Interviewer: What is the starting design, and how does it sit on its target?

The target, a Citrus NAC domain-containing protein: MQEHRPFLPHGFQFRPSDEELIEHYLKKKVSGIFIPLAEYFIRDCNLYQEKPSEIWDSHGGPFLNADEDLYFFTQLKKKSSKGSRIDRKVGSSCGTWQGEDAGKDIVSGQSKIKIGSKKRFRYEKQGCEDHGAWIMHEYTLHMPKNRATNYVLCRLRKNRPTGHDI

The starting design, an 87-residue minibinder: MSEAEAQIEALKGVSTGDIYRFLKLLLDAAKETGDEELIKQVKEIRDLLDRAEANGGNSELMDEAYEKMRKLMSTFNFRPDDFKEIQ

Co-folded model of the target and the binder:
């Protein structure tokens, strides 16, 4: 039983664009449409249950090239039923995914219509080796409010050591 | 220059052995998941490559194989390494 995505041969990589992540993967996942090969390259994983180093290690992250990422489907958790705020605490570890940007609209190159958005997060837990060491991009499908979904697609990678970059 | 043309040029830089290994990976995954359309597409490309080799590297057969491979890779979001956003 393979615990991680298959190794690609030399010369090839799995590297969907932002548009492809939303239209080919996230939209189909939300609609219940079969996505060929998805079980190998984009797995269901609750990024808010385990710290990112554990997710990375258990899903083949150490075997990736330096410029490759892991991709997951996950479900957002609201802080309350009445609000729109999202709870991004990570399990009982008290770490959190902290937003680093205001988000970016993703527009279809064909239709020129907004199809989703992307937001960047950094993992934070004071006194932990994982603190500041992990970046996650969260992709959200653009949907009418009466069809809203908590499903997102997450792209996970190690952060660069940037001790002097501000 | 079109993205399709850039992908073809990058594929020409990949060794034949690596192309066959990639096709085997896709075929194995397609068989495990029962994806009959993917099985058919992979076998068509492999057959073109085999025929091209049998005919001294026939350029028309190779061109057809590269184009079918480009379309397949685009459908499943694979990229050749030499095809980078900066390229």
């Amino acid at each position: 039983m393979q615990e991680h995505r298959p190794f690609l041969p030399h010369g090839f990589q799995f590297r969907p664009s932002d548009e492809e992540l939303i239209e080919h993967y996230l939209k189909k996942k939300v609609s219940g449409i079969f996505i060929p090969l998805a079980e190998y390259f984009i797995r269901d994983c609750n990024l808010y249950q385990e710290k990112p180093s554990e997710i990375w290690d258990s899903h083949g992250g150490p075997f990736l090239n330096a410029d490759e990422d892991l991709y997951f489907f996950t479900q957002l958790k609201k802080k309350s039923s009445k609000g729109s705020r999202i709870d991004r605490k990570v399990g009982s570890s008290c770490g959190t995914w902290q937003g680093e940007d205001a988000g970016k609209d993703i527009v279809s190159g064909q239709s020129k219509i907004k199809i989703g958005s992307k937001k960047r997060f950094r993992y934070e837990k004071q006194g932990c080796e994982d603190h500041g060491a992990w970046i996650m991009h969260e992709y959200t499908l653009h949907m009418p409010k009466n069809r809203a979904t908590n499903y997102v697609l997450c792209r996970l990678r190690k952060n660069r050591p940037t001790g002097h970059d501000i | 220059m079109s993205e399709a043309e850039a992908q073809i040029e990058a594929l020409k830089g990949v060794s034949t052995g690596d192309i066959y290994r990639f096709l085997k990976l896709l075929l194995d995954a397609a068989k495990e998941t029962g994806d009959e359309e993917l099985i058919k597409q992979v076998k068509e490309i492999r057959d073109l490559l085999d025929r091209a080799e049998a005919n001294g590297g026939n350029s028309e057969l190779m061109d057809e194989a590269y184009e079918k491979m480009r379309k397949l890779m685009s459908t499943f979001n694979f990229r050749p390494d030499d095809f980078k956003e900066i390229q």

Designer: The binder's Leu11, Val14, Phe22, Met69 and Met73 gather around the target's Phe12. Its second helix runs past target Leu8 and Pro9 toward Tyr40. Near its C-terminus, Asn77, Arg79 and Asp81 form backbone hydrogen bonds with target Arg15, Gln13 and Gly11, respectively. All structures and outcomes here come from computation, not from measurement.

Interviewer: What happens with aspartate 81 to asparagine, in the binder's tail?

Designer: The modelled interface is essentially unchanged. Asn81 keeps the backbone pairing with target Gly11 and the hydrogen bond to Gln13, while its side chain bonds to the backbone of His10 instead of Gly11. The charge seems dispensable. The starting design remains the reference, the best so far, on which each variant is built.

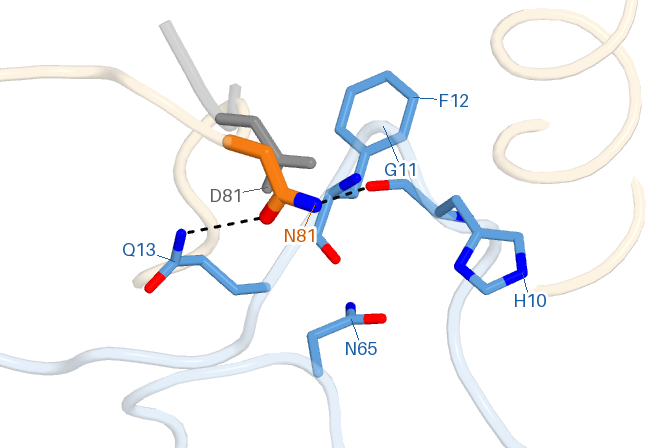
Aspartate 81 to asparagine near target His10, Gly11 and Gln13, with the old side chain gray, the new one orange and target residues blue. Throughout, dashed lines are the polar contacts of just the one model drawn; the discussion ignores those that don't recur across predictions.

Interviewer: And leucine 11 to phenylalanine in the first helix, with phenylalanine 78 to glutamate in the short strand?

Designer: The modelled interface deteriorates sharply, and the binder has no reliable placement. In the reference, Leu11 touches target Phe12, and Phe78 nestles among target Leu8, Phe14, Leu37 and Phe41. A charge in that oily patch is probably costly, though either substitution could contribute.

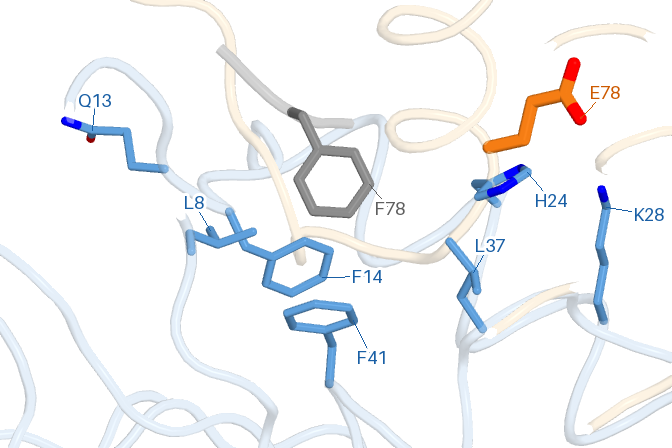
Phenylalanine 78 to glutamate, laid onto the earlier pose, near target Leu8, Phe14, Leu37 and Phe41.

Interviewer: What about leucine 25 to phenylalanine, in the second helix?

Designer: The modelled interface holds level, so the reference stays. Leu25 lies against target Pro6 and Leu8, whereas the ring meets Leu8, Pro9 and Phe41. It apparently trades one set of nonpolar contacts for a comparable one.

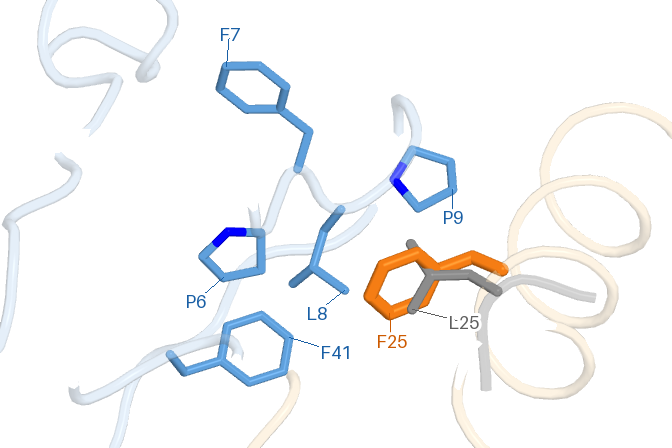
Leucine 25 to phenylalanine beside target Pro6, Leu8, Pro9 and Phe41.

Interviewer: How does phenylalanine 78 to tyrosine fare?

Designer: The modelled interface deteriorates, and the pose becomes uncertain. Tyrosine adds only a hydroxyl, but the target patch around Leu8, Phe14 and Phe41 may offer it neither room nor a bonding partner.

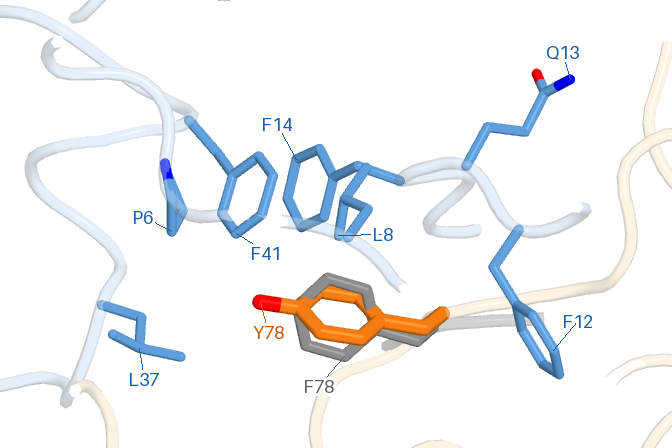
Phenylalanine 78 to tyrosine among target Leu8, Phe14, Leu37 and Phe41.

Interviewer: And leucine 26 to arginine, in the second helix?

Designer: That brings a large deterioration in the modelled interface, with no dependable pose. Leu26 only grazes target Leu37, so lost contact hardly explains it. A long, charged side chain might disrupt the binder's own packing or intrude on the nonpolar interface.

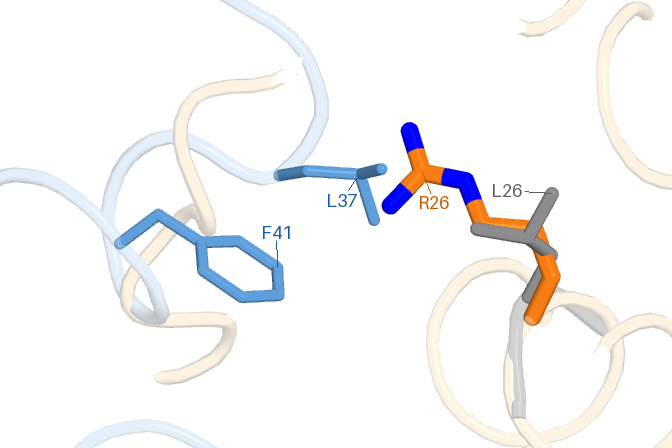
Leucine 26 to arginine, laid onto the earlier pose, near target Leu37 and Phe41.

Interviewer: What does phenylalanine 22 to glycine do in that helix?

Designer: The modelled interface deteriorates, leaving the binder's position unsettled. Phe22 bridges target Leu8, Pro9 and Phe12. Glycine has no side chain to fill that space and may also loosen the helix.

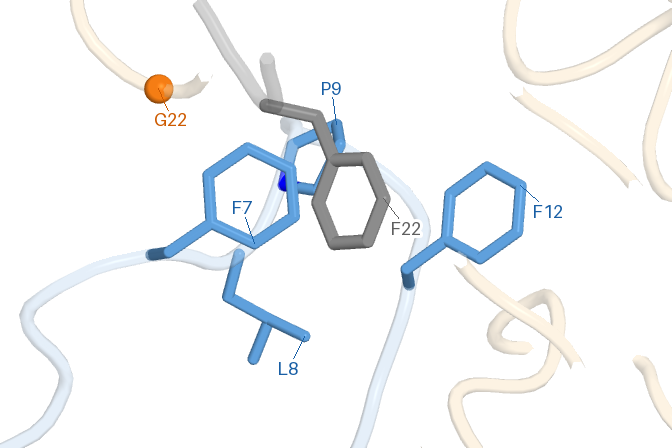
Phenylalanine 22 to glycine facing target Leu8, Pro9 and Phe12.

Interviewer: What of asparagine 77 to proline, just before the strand?

Designer: Here the modelled interface deteriorates, and no convincing pose emerges. Asn77 pairs with the backbone of target Arg15, rests on Pro16, and hydrogen bonds to Glu20 and Tyr25. Proline lacks both a backbone NH and a polar side chain, so it probably cannot sustain that network.

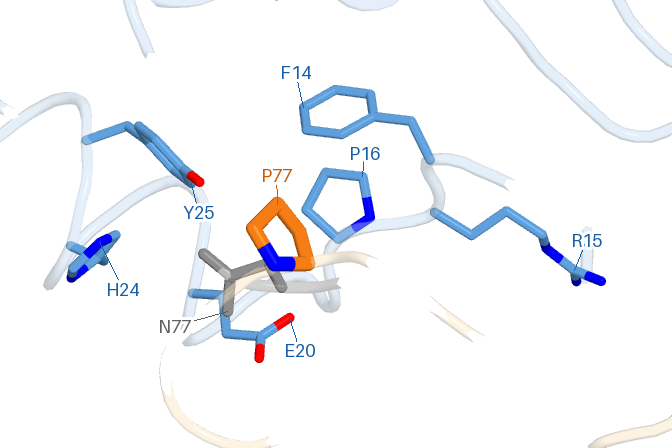
Asparagine 77 to proline near target Arg15, Pro16, Glu20 and Tyr25.

Interviewer: And glutamate 32 to tryptophan, in the second helix?

Designer: There is little change in the modelled interface, and the starting design is still the reference. A hydrogen bond to target Tyr40 gives way to ring packing against Glu39 and Tyr40, seemingly an even exchange.

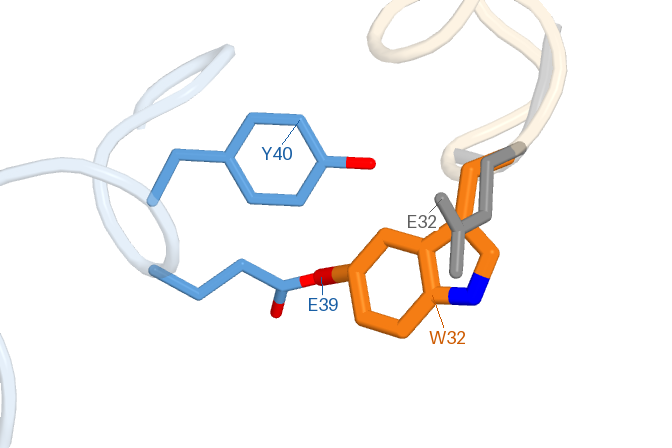
Glutamate 32 to tryptophan beside target Glu39 and Tyr40.

Interviewer: What comes of asparagine 77 to histidine, with lysine 84 to asparagine in the tail?

Designer: The modelled interface improves, and this variant becomes the reference. His77 keeps the backbone pairing with target Arg15 and the bond to Tyr25. It loses the bond to Glu20 but still lies against it, and now reaches His24. Asn84 brushes target Arg15, where the lysine had no lasting contact. The compact, polar ring plausibly helps, but the two effects cannot be separated.

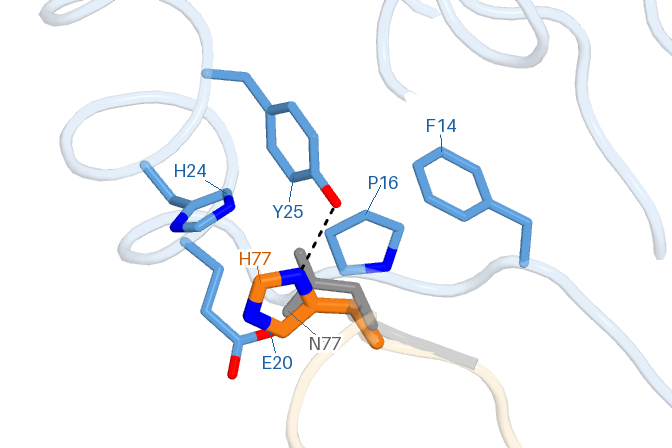
Asparagine 77 to histidine among target Pro16, Glu20, His24 and Tyr25.

Interviewer: What about histidine 77 to tyrosine?

Designer: The modelled interface deteriorates. Tyr77 touches the same target side chains, but loses the backbone pairing with Arg15 and its hydrogen bond to Tyr25. The longer side chain may push the backbone out of place, which suggests that packing alone is insufficient here.

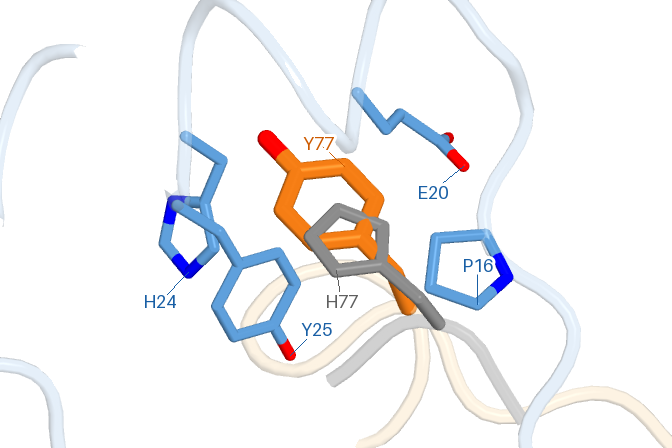
Histidine 77 to tyrosine among target Pro16, Glu20, His24 and Tyr25.

Interviewer: And phenylalanine 78 to histidine?

Designer: The modelled interface deteriorates severely, with no trustworthy pose. In this reference, Phe78 sits against target Leu8, Phe14 and Phe41. Histidine's polar nitrogens are probably poorly satisfied there, consistent with the tyrosine and glutamate variants.

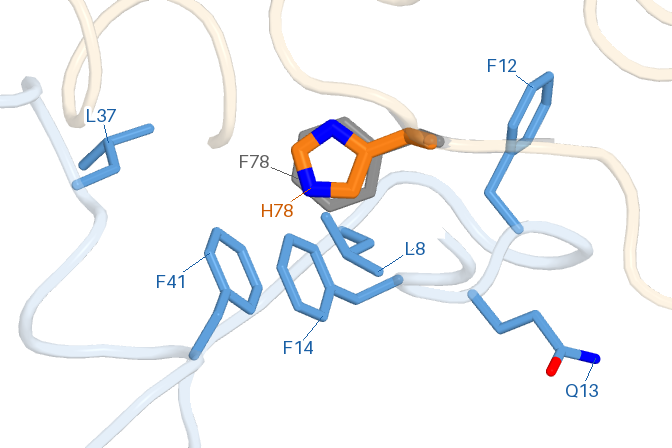
Phenylalanine 78 to histidine near target Leu8, Phe14 and Phe41.

Interviewer: How about phenylalanine 76 to glutamine in the fourth helix, with proline 80 to glutamate in the strand?

Designer: Together they make the modelled interface deteriorate. Phe76 rests on target Leu37, whereas glutamine only skims Phe14, Tyr25 and Leu37. Glu80 meets target Phe12, where proline just brushed Gly11, and binder Val14 and Asp18 lose their contacts with target Phe12 and His10, respectively. Lost nonpolar packing or a loosened strand could be responsible.

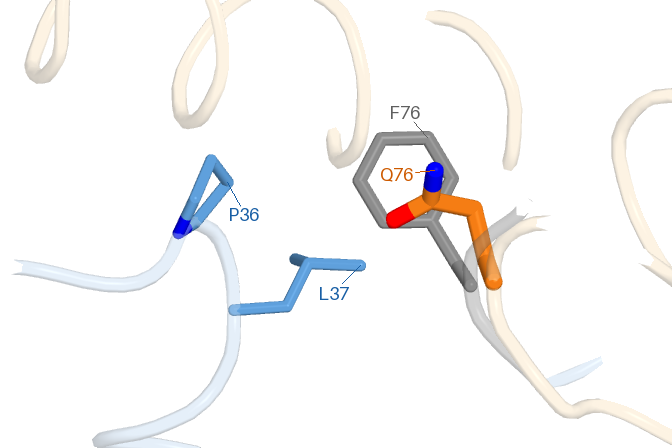
Phenylalanine 76 to glutamine beside target Pro36 and Leu37.

Interviewer: What happens with aspartate 81 to alanine?

Designer: The modelled interface stays about the same, and Asp81 is retained. Alanine gives up the side-chain hydrogen bonds to target Gly11 and Gln13 but keeps the backbone pairing with Gly11. Taken with the asparagine variant, this suggests the side chain matters little.

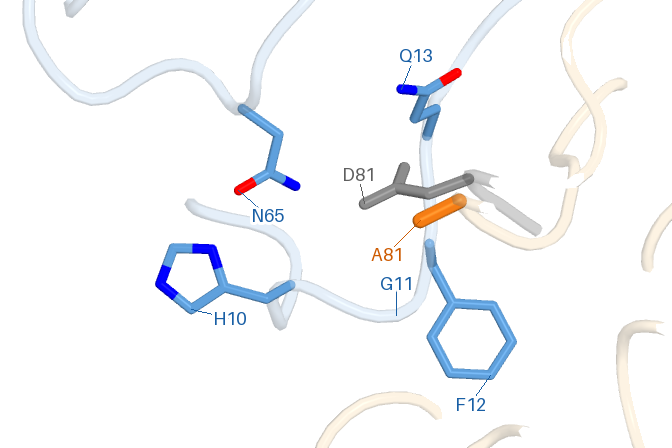
Aspartate 81 to alanine near target Gly11 and Gln13.

Interviewer: And aspartate 18 to tyrosine with glutamate 32 to aspartate, both in the second helix?

Designer: The modelled interface deteriorates. Asp18 touches target Pro9 and His10, while Tyr18 meets Phe7, Leu8 and Pro9 and bonds to the Leu8 backbone. Meanwhile, binder Val14 and Phe22 come off target Phe12, and the shorter Asp32 loses the bond to Tyr40. The new contacts may come at the expense of more useful ones, though neither substitution can be singled out.

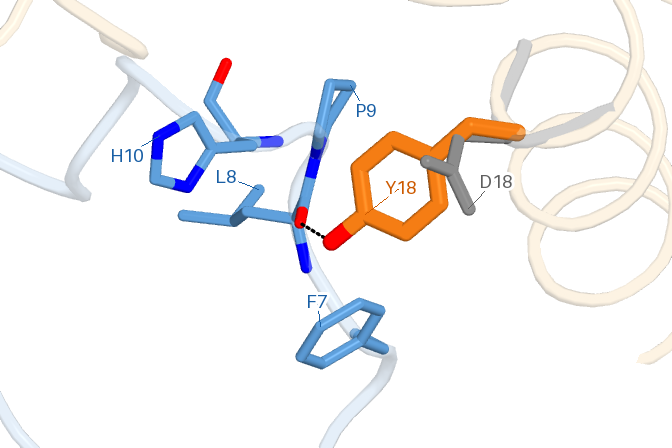
Aspartate 18 to tyrosine, with the old binder laid onto the new pose, near target Phe7, Leu8, Pro9 and His10.

Interviewer: What about isoleucine 19 to leucine, in the same helix?

Designer: The result is a deterioration of the modelled interface. Both side chains make only glancing contact with target Phe12, but binder Met69 now loses its hold on that ring. The different branching may disturb the binder's core and affect the interface indirectly.

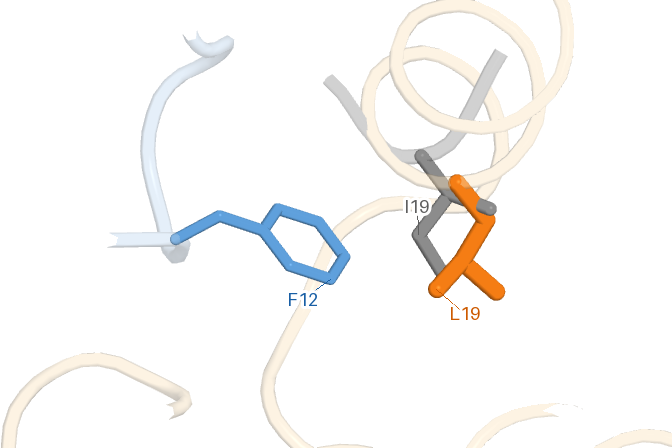
Isoleucine 19 to leucine near target Phe12.

Interviewer: And phenylalanine 78 to leucine?

Designer: The modelled interface improves, making this the new reference. Leucine keeps the contacts with target Leu8, Phe14 and Phe41. Elsewhere, binder Leu25 shifts from target Pro6 and Leu8 to Phe7 and Pro9, and Asp81 gains a hydrogen bond to target Asn65. The site seems to need nonpolar character rather than a ring, and the smaller side chain may let the binder settle more comfortably.

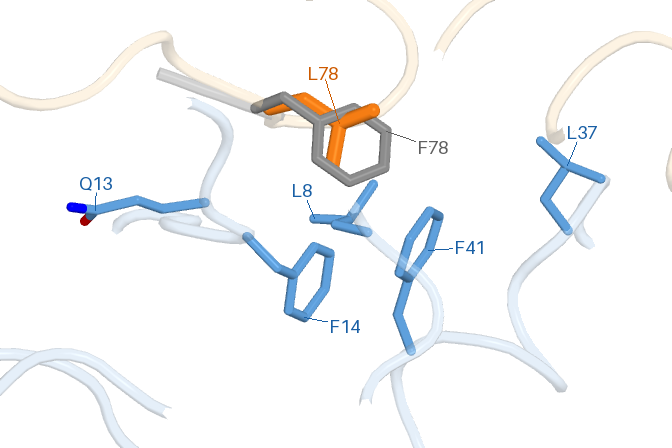
Phenylalanine 78 to leucine among target Leu8, Phe14 and Phe41.

Interviewer: What does threonine 33 to glutamate do, in the second helix?

Designer: With it the modelled interface improves, and it is carried forward. Threonine scarcely reaches target Glu39. Glutamate extends along Phe34, Leu37 and Tyr40 and hydrogen bonds to the Leu37 backbone. That reach apparently outweighs the like charge of nearby Glu39.

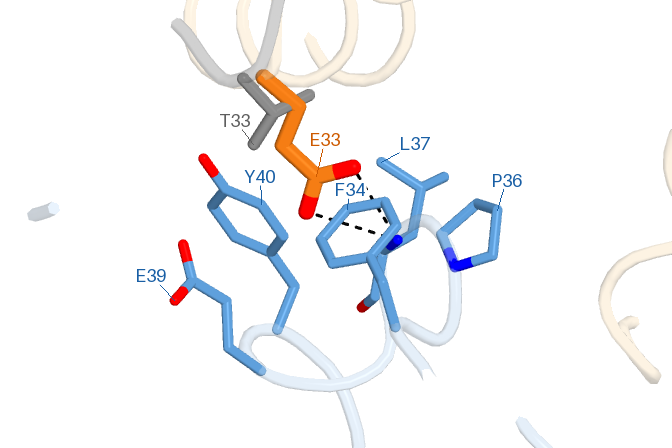
Threonine 33 to glutamate near target Phe34, Leu37, Glu39 and Tyr40.

Interviewer: And aspartate 82 to glycine with phenylalanine 83 to tyrosine, in the tail?

Designer: The modelled interface improves, and the pair joins the reference. Neither position holds a steady contact with the target before or after, so the contacts leave the gain unexplained.

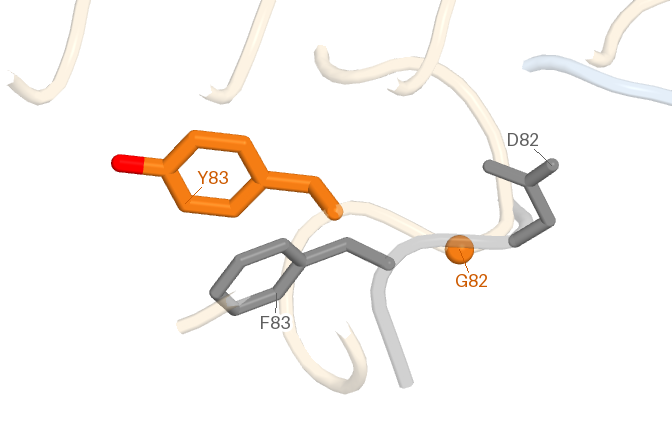
Aspartate 82 to glycine and phenylalanine 83 to tyrosine, with no target residue close enough to draw.

Interviewer: Which design comes out best overall?

Designer: That last variant, which carries Glu33, His77, Leu78, Gly82, Tyr83 and Asn84. Its modelled interface is greatly improved over the start and is predicted with confidence, though real binding is unknown.

Its sequence: MSEAEAQIEALKGVSTGDIYRFLKLLLDAAKEEGDEELIKQVKEIRDLLDRAEANGGNSELMDEAYEKMRKLMSTFHLRPDGYNEIQ

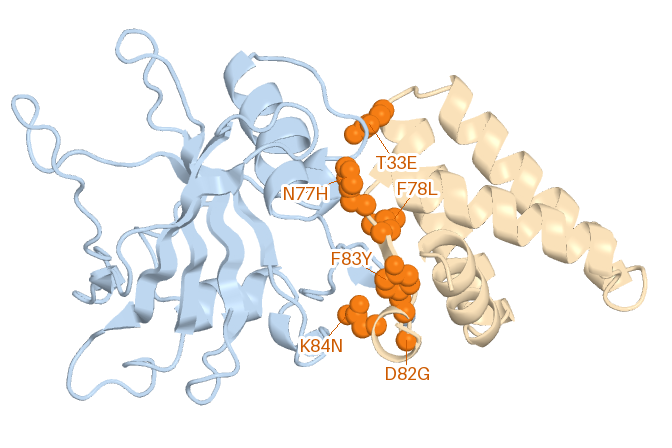
The final complex, with the target pale blue, the binder pale orange and side chains that differ from the start as orange spheres.

Interviewer: So what does this target want from a binder?

Designer: The predictions favor nonpolar packing beside a short stretch of backbone pairing. Binder position 78 suits a hydrophobic side chain against target Leu8, Phe14 and Phe41, with leucine ahead of phenylalanine. Binder Phe22, Leu11, Val14, Met69 and Met73 cover target Phe12, and Phe76 covers Leu37.

Binder positions 77, 79 and 81 pair with the target backbone at Arg15, Gln13 and Gly11. Position 77 suits a compact polar residue, such as histidine, that can also bond to target Tyr25. At position 33, glutamate's reach to the target's Leu37 backbone is favored. Positions 25, 32 and 81 allow some variety.

The predictions argue against polar groups at binder position 78, proline or tyrosine at 77, and glycine at 22. They also favor keeping Leu26 and Ile19, where arginine and leucine, respectively, set the design back even though the original residues hardly meet the target.